# Mutating a nanobody against a Streptomyces maltosyltransferase domain

A loop leucine, the second of an adjacent pair, is a landmark of this site on the C-terminal domain-containing protein of Streptomyces alpha-1,4-glucan:maltose-1-phosphate maltosyltransferase. The starting nanobody meets it with both framework and CDR2 residues. All structures and changes in binding described here are computed, not measured.

Target: MRDLHFHHADKDEVIVYSKRSGSNTVLVVANLDPHHTQEATVSLDMPQLGLDWHESVPVCDLLTGETYHWGRANYVRLEPGRRPAHVFSVLRPSTPQIGGSPTT

Starting nanobody: QVQLVESGGGLVQPGGSLRLSCAASRSISNALLVGWYRQAPGKERESVASHILKPFTYYADSVKGRFTISRDNAKNTVYLQMNSLKPEDTAVYYCTTLDFDTLELSWGQGTQVTVSS

Co-folded model of the target and the binder:
Amino acid sequence: MRDLHFHHADKDEVIVYSKRSGSNTVLVVANLDPHHTQEATVSLDMPQLGLDWHESVPVCDLLTGETYHWGRANYVRLEPGRRPAHVFSVLRPSTPQIGGSPTT
Amino acid sequence: QVQLVESGGGLVQPGGSLRLSCAASRSISNALLVGWYRQAPGKERESVASHILKPFTYYADSVKGRFTISRDNAKNTVYLQMNSLKPEDTAVYYCTTLDFDTLELSWGQGTQVTVSS
């Protein structure tokens, strides 16, 4: 698949992938174990996201609306019965709104 | 550009069931995300149930065990079966897709669900 990249997680049951198209970037972090909470460190291949290794950027979870700051190494806790996944929109510095047209 | 049309909303008593449908204008079998969001009066829009590519199904805590997302790929249609409905499920329900290739986020116009005795 074009522009699909997998990133590292230090737990076998945690899958991390990103997709880029134009200025849009989506990052998916999911616990594939339906029974057990997974706590993991997610290590992003920052250049594949169009970022420098030392940057951090806001990410917005499309499932919950929550915003986090993510960089090269990030902690996640993915509880199957409560929050088994994140689907992040990566917010670029020149884009003030997620997924929509700028205001007016 | 995907056009989405929701149907199946209405007025129902607590404990009742409804089945929402969302017809898509093109194939959704490879969407990165396809699912249902809802917005109650005075609240922010929230995800209710979603299919996510590689493959994962998400349900909000408030609906888990009561709602089931499914789809019929031959009809380009996604469904939300809503059982054991509660007054707090009252909202406008939106069908949503995130296209895998373009990452375009598309929304339907919504269908009202009202749970009241």

Numbering is sequential along each chain, not by an antibody scheme. Mutations always belong to the binder, and each mutant is compared with the template, the best design so far.

## Y58→H + L98→H

Y58 in CDR2 rests on that leucine, target L63, while L98 in CDR3 grazes target V26 and L62. If tested, this mutant should fall far behind the template. It yields no reliable bound model. Polar histidines may suit these nonpolar partners poorly, but neither mutation can be singled out.

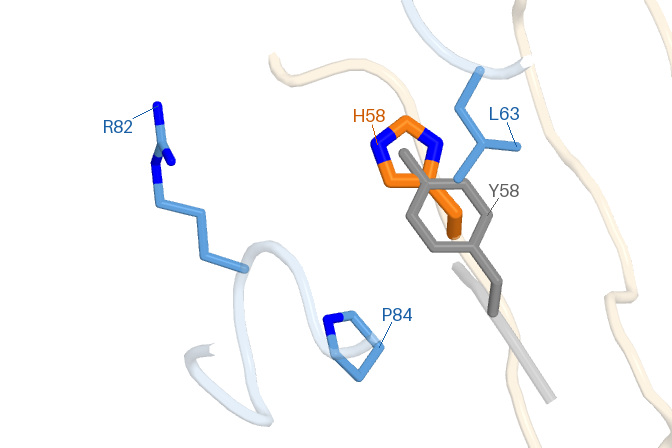
Y58→H near target L63, R82 and P84, with the old side chain gray, the new one orange and target residues blue. Here and below, any dashes link polar atoms that lie close in one sampled model; the text goes by what most predictions agree on, which may be fewer bonds.

## L105→R

L105 in CDR3 makes no lasting target contact. The mutant is predicted to bind more tightly and becomes the template. Arginine only brushes target L62, but binder S47 gains a hydrogen bond to the target L63 backbone, and binder L53 and F56 reach target Y17 and L32, respectively. The benefit may be indirect.

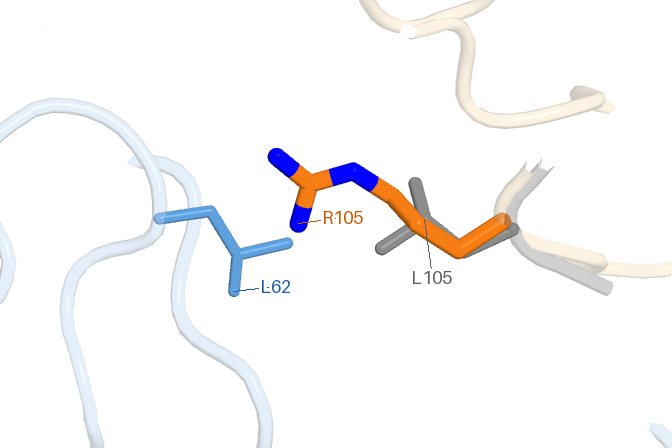
L105→R beside target L62.

## L103→F

L103 in CDR3 lies across target K19, R20, S21, N24, T25 and V26. In predicted binding, the mutation is a large step backward. Phenylalanine loses R20 and T25, and binder I52 leaves target V87. Despite new hydrogen bonds elsewhere, the rigid ring seems to fit this surface less well than leucine.

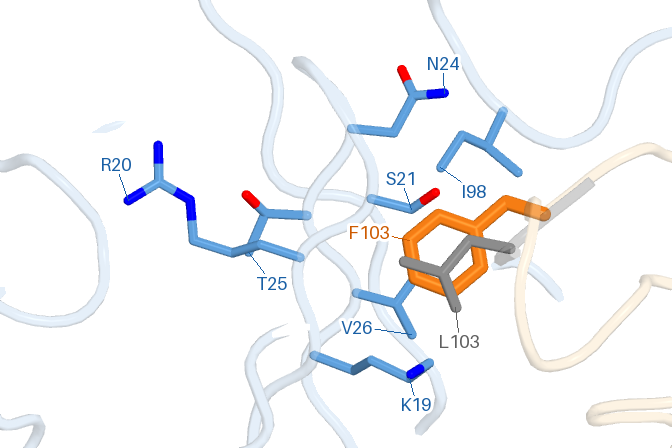
L103→F against target K19, R20, S21 and N24–V26.

## I52→L + F56→L + Y58→L

In CDR2, I52 touches target L63 and V87, F56 covers target A30–L32 and P84, and Y58 meets target L63. The mutant shows reduced binding in the model. L52 keeps only V87, L56 merely skims A30 and A85, and L58 touches L63, P84 and A85. Looser packing at 52 and 56 could contribute, though the effects are not separable.

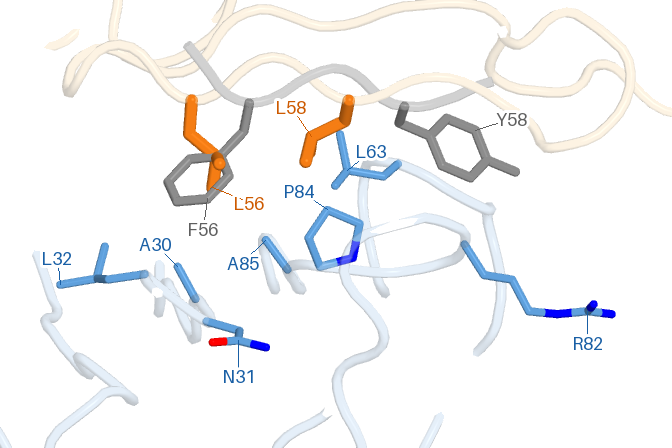
F56→L and Y58→L near target A30–L32, L63, P84 and A85.

## Y58→G

This mutation removes the ring lying on target L63. We expect binding to be much weaker than the template's. Glycine hardly reaches target G81, R82 and P84, and binder K64 loses its hydrogen bond to the G81 backbone. The tyrosine probably both covers L63 and steadies neighboring contacts.

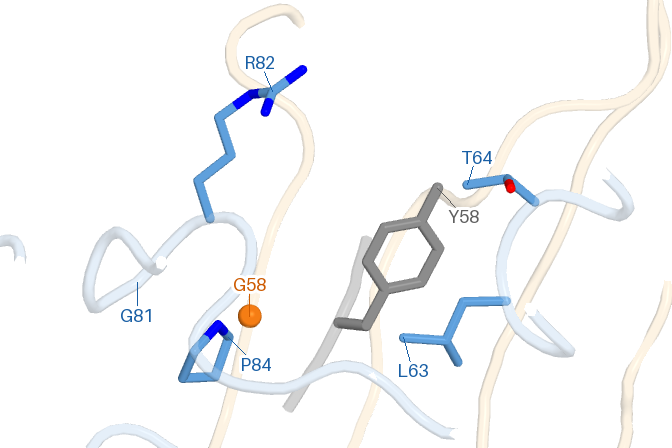
Y58→G near target L63, T64, G81, R82 and P84.

## T102→D

T102 in CDR3 forms a backbone hydrogen bond with target S21. With aspartate in place, the target is predicted to be engaged about equally well, and the template keeps threonine. The bond persists, which suggests that it depends little on the side chain.

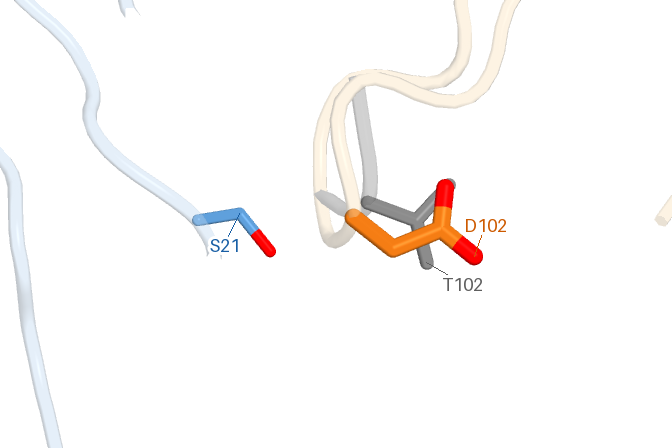
T102→D beside target S21.

## Y58→S

Here a small polar residue replaces the tyrosine on target L63. If tested, the mutant should come out behind the template. Serine loses L63 but hydrogen-bonds to the target R82 backbone. That bond may explain why the penalty is milder than with glycine.

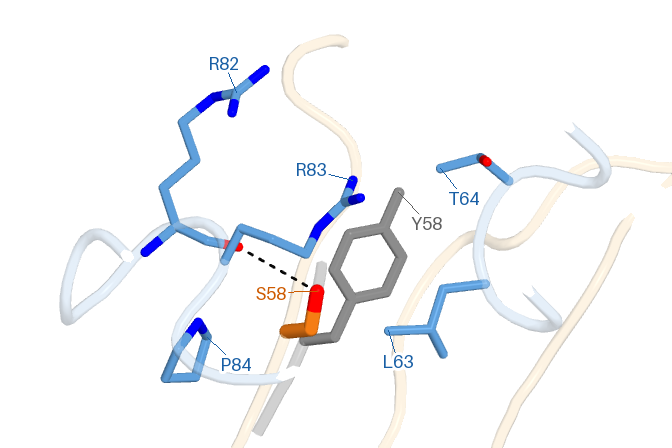
Y58→S near target L63, T64 and R82–P84.

## L32→I + F56→L

Binder L32 in CDR1 contacts target V28, and F56 covers target A30–L32 and P84. This mutant is predicted to bind more tightly, and both mutations enter the template. I32 shifts to target V87, while L56 retains A30 and P84. In CDR3, L98 gains target V26 and F100 gains target L4 and Y17. The binder may settle better overall. F56→L also appeared in the weaker triple leucine mutant, so its own contribution is unclear.

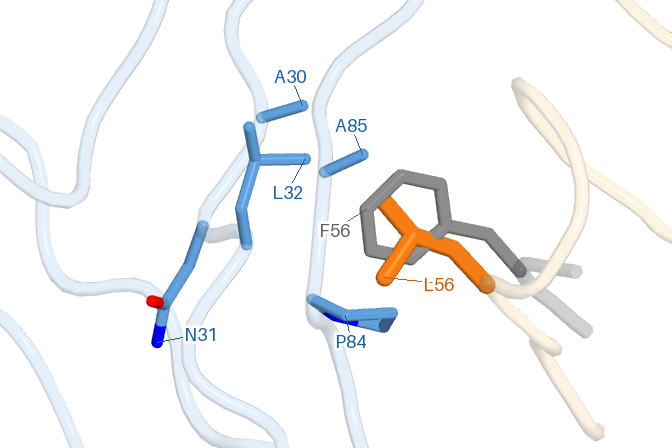
F56→L near target A30–L32, P84 and A85.

## L33→F + V34→I + P55→G

L33 in CDR1 touches target L63, whereas V34 in CDR1 and P55 in CDR2 have no stable target partner. Together the mutations improve predicted binding, and all are carried forward. F33 spans target L62, L63 and V87, and binder Y37 gains packing and a backbone hydrogen bond at L63. I34 and G55 remain without steady contacts. Broader coverage of the hydrophobic patch is a plausible cause, although F33 is not tested alone.

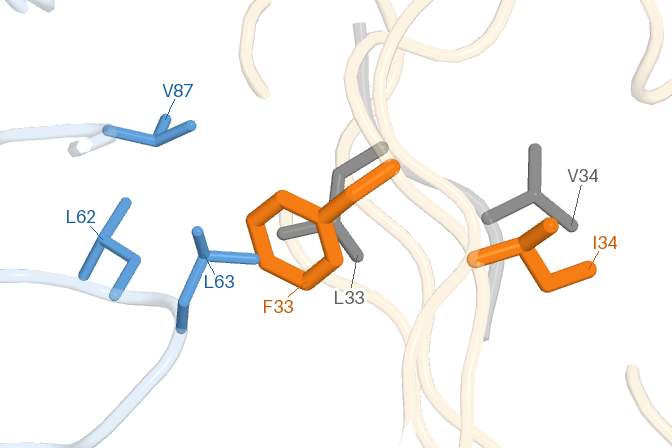
L33→F and V34→I, with target L62, L63 and V87.

## L56→N

L56 sits against target P84. The mutant shows sharply reduced binding in the model. Asparagine still touches P84, but binder Y58 loses target R83, and the main-chain hydrogen bond between binder Y59 and target R82 disappears. A polar amide against proline's nonpolar ring may unsettle this stretch of CDR2.

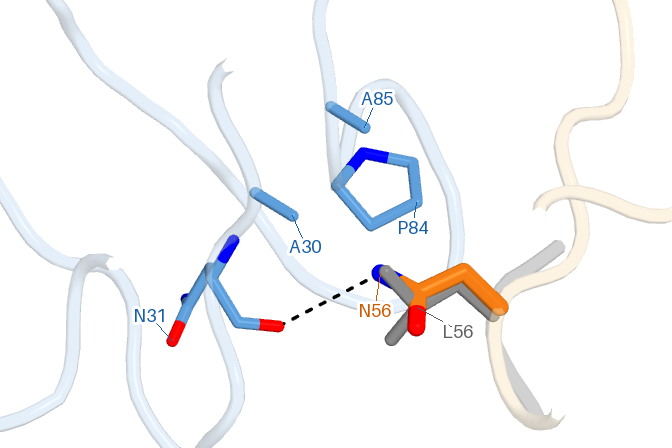
L56→N near target A30, N31, P84 and A85.

## L53→I + L98→M + D101→N

L53 in CDR2 skims target Y17, V28 and A30. In CDR3, L98 contacts target V26 and L62, and D101 forms a backbone hydrogen bond with target R2. We expect weaker binding than the template's. I53 settles on V28 and M98 keeps both partners, but N101 loses the R2 bond, and binder Y37 disengages from target L63. Removing a negative charge near target R2 and K19 could be part of the cost.

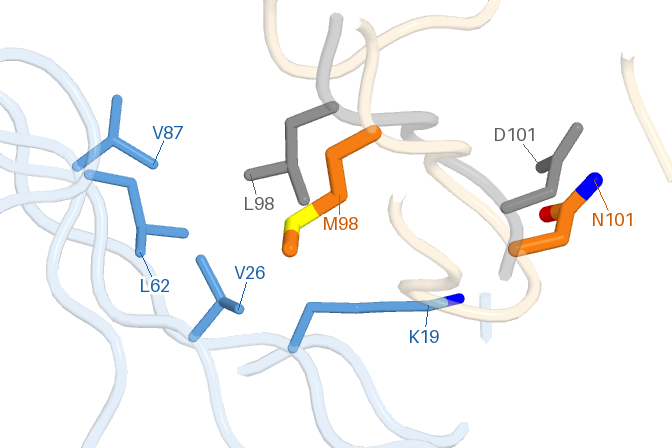
L98→M and D101→N near target K19, V26, L62 and V87.

## L56→N + T102→E

L56 contacts target P84, and T102 has its backbone bond with target S21. With both replaced, the target is predicted to be engaged far less well. Those contacts survive, but the links to target R82 and R83 seen to break with L56→N alone break again. Binder K64 also approaches the like-charged R82. The asparagine is probably enough to explain the loss.

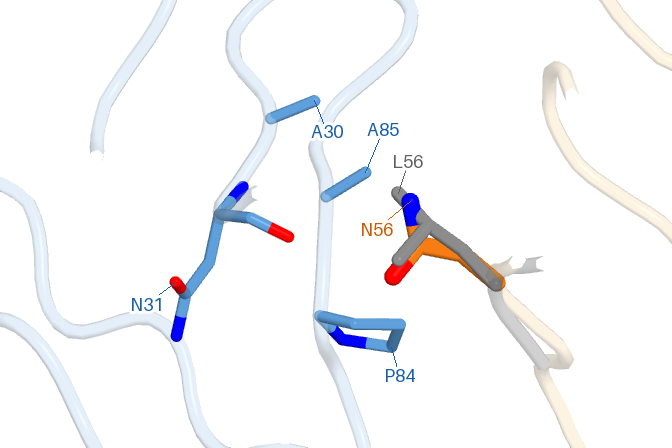
L56→N in the double mutant, near target A30, N31, P84 and A85.

## Y58→M + T102→E + L103→R

In the current template, Y58 lies against target T64 and R83, T102 bonds to target S21, and L103 spans target K19–S21, N24 and V26. If tested, this mutant should trail the template by a wide margin. M58 moves to L63, T64 and P84, and E102 loses steady contact. R103 keeps only S21 and a backbone bond with N24. Its positive charge may be unwelcome near K19 and R20, though binder Y59 and K64 also lose their hydrogen bonds.

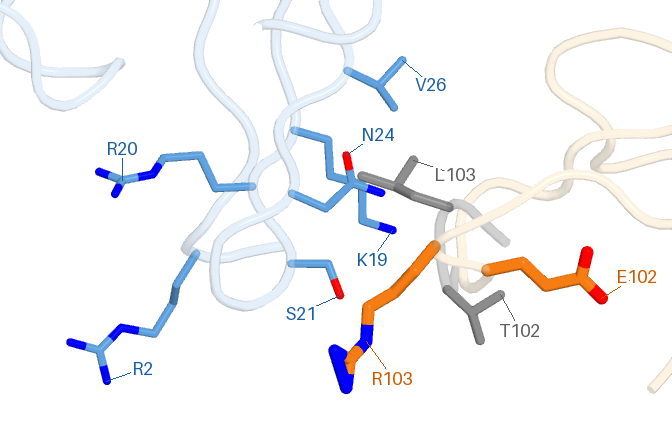
L103→R and T102→E near target R2, K19–S21, N24 and V26.

## F33→V + L53→Y + Y58→S

F33 covers target L62, L63 and V87, L53 lightly touches target Y17, V28 and A30, and Y58 meets target T64 and R83. The mutant is predicted to bind much less tightly. V33 loses L62, Y53 leans on Y17, and S58 again bonds to the target R82 backbone. Y58→S was unfavorable alone, and shrinking position 33 may add to the loss.

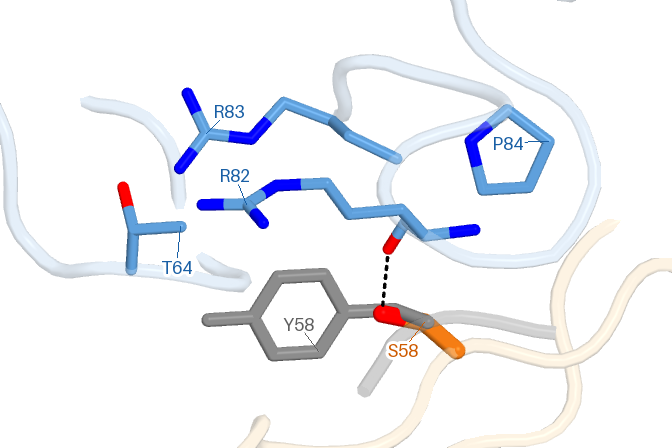
Y58→S near target T64 and R82–P84.

## S50→D

S50 in CDR2 just reaches target L63. In predicted binding, this mutation is a step backward. Aspartate presses on L63, while binder I52, Y58 and Y59 lose target P84, R83 and R82, respectively. A carboxylate against leucine probably gives up water without finding a compensating partner.

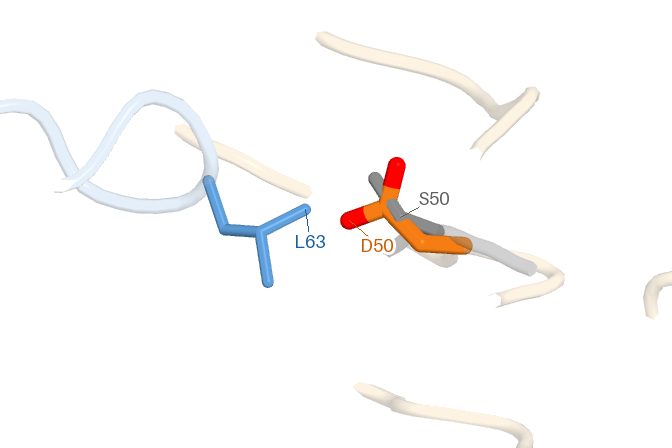
S50→D beside target L63.

## F33→A + T57→G + Y59→K

F33 covers target L62, L63 and V87. In CDR2, T57 grazes target G81, R82 and P84, and Y59 pairs main chains with R82. The mutant shows greatly reduced binding in the model. A33 scarcely reaches L63, G57 stays peripheral, and K59 loses the R82 bond. Lost hydrophobic coverage and a lysine near arginine are both plausible causes.

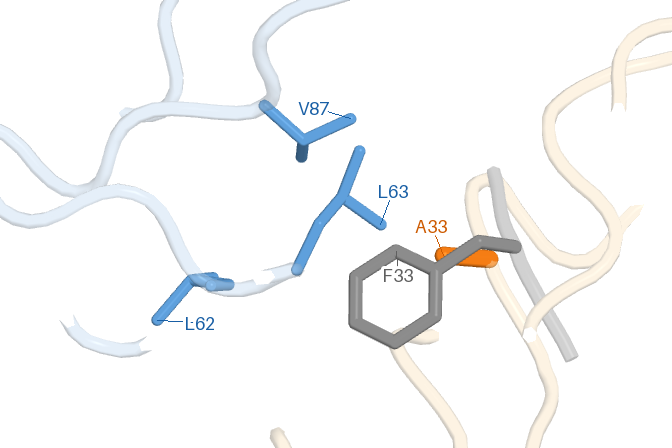
F33→A near target L62, L63 and V87.

## What the predictions favor

The best design carries L32→I + L33→F + V34→I + P55→G + F56→L + L105→R. Its interface is modeled with confidence, and its predicted binding is far better than the starting nanobody's.

Final nanobody: QVQLVESGGGLVQPGGSLRLSCAASRSISNAIFIGWYRQAPGKERESVASHILKGLTYYADSVKGRFTISRDNAKNTVYLQMNSLKPEDTAVYYCTTLDFDTLERSWGQGTQVTVSS

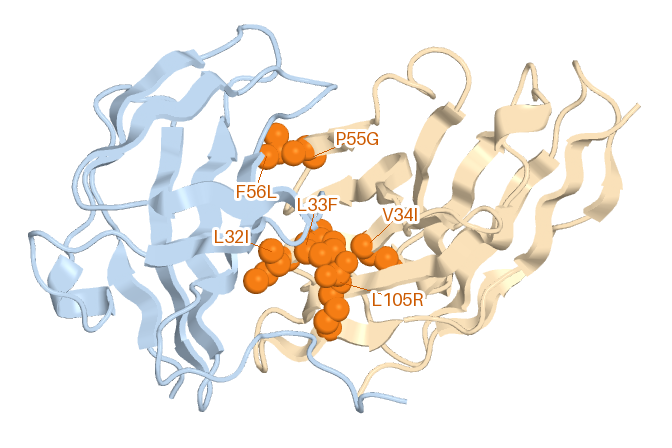
The final complex, with the target pale blue, the binder pale orange and side chains that differ from the start as orange spheres.

The predictions favor hydrophobic coverage of target L62, L63 and V87, supplied by binder I32, F33, I52 and L98. Around this patch, binder Y37, S47 and R105 hydrogen-bond to the backbone of the two leucines.

Along target G81–P84, the preferred binder has a nonpolar residue at 56 and tyrosine at 58. Binder Y59 and K64 add hydrogen bonds to the target backbone, and binder D61 forms a salt bridge with R82. Across target K19–V26, leucine is the best option tried at binder position 103, while position 102 accepts threonine or aspartate.

The models argue against aspartate at binder position 50, asparagine at 56, glycine or serine at 58, and phenylalanine at 103. Small side chains at 33 and arginine at 103 also look unfavorable, although that evidence comes only from combined mutations.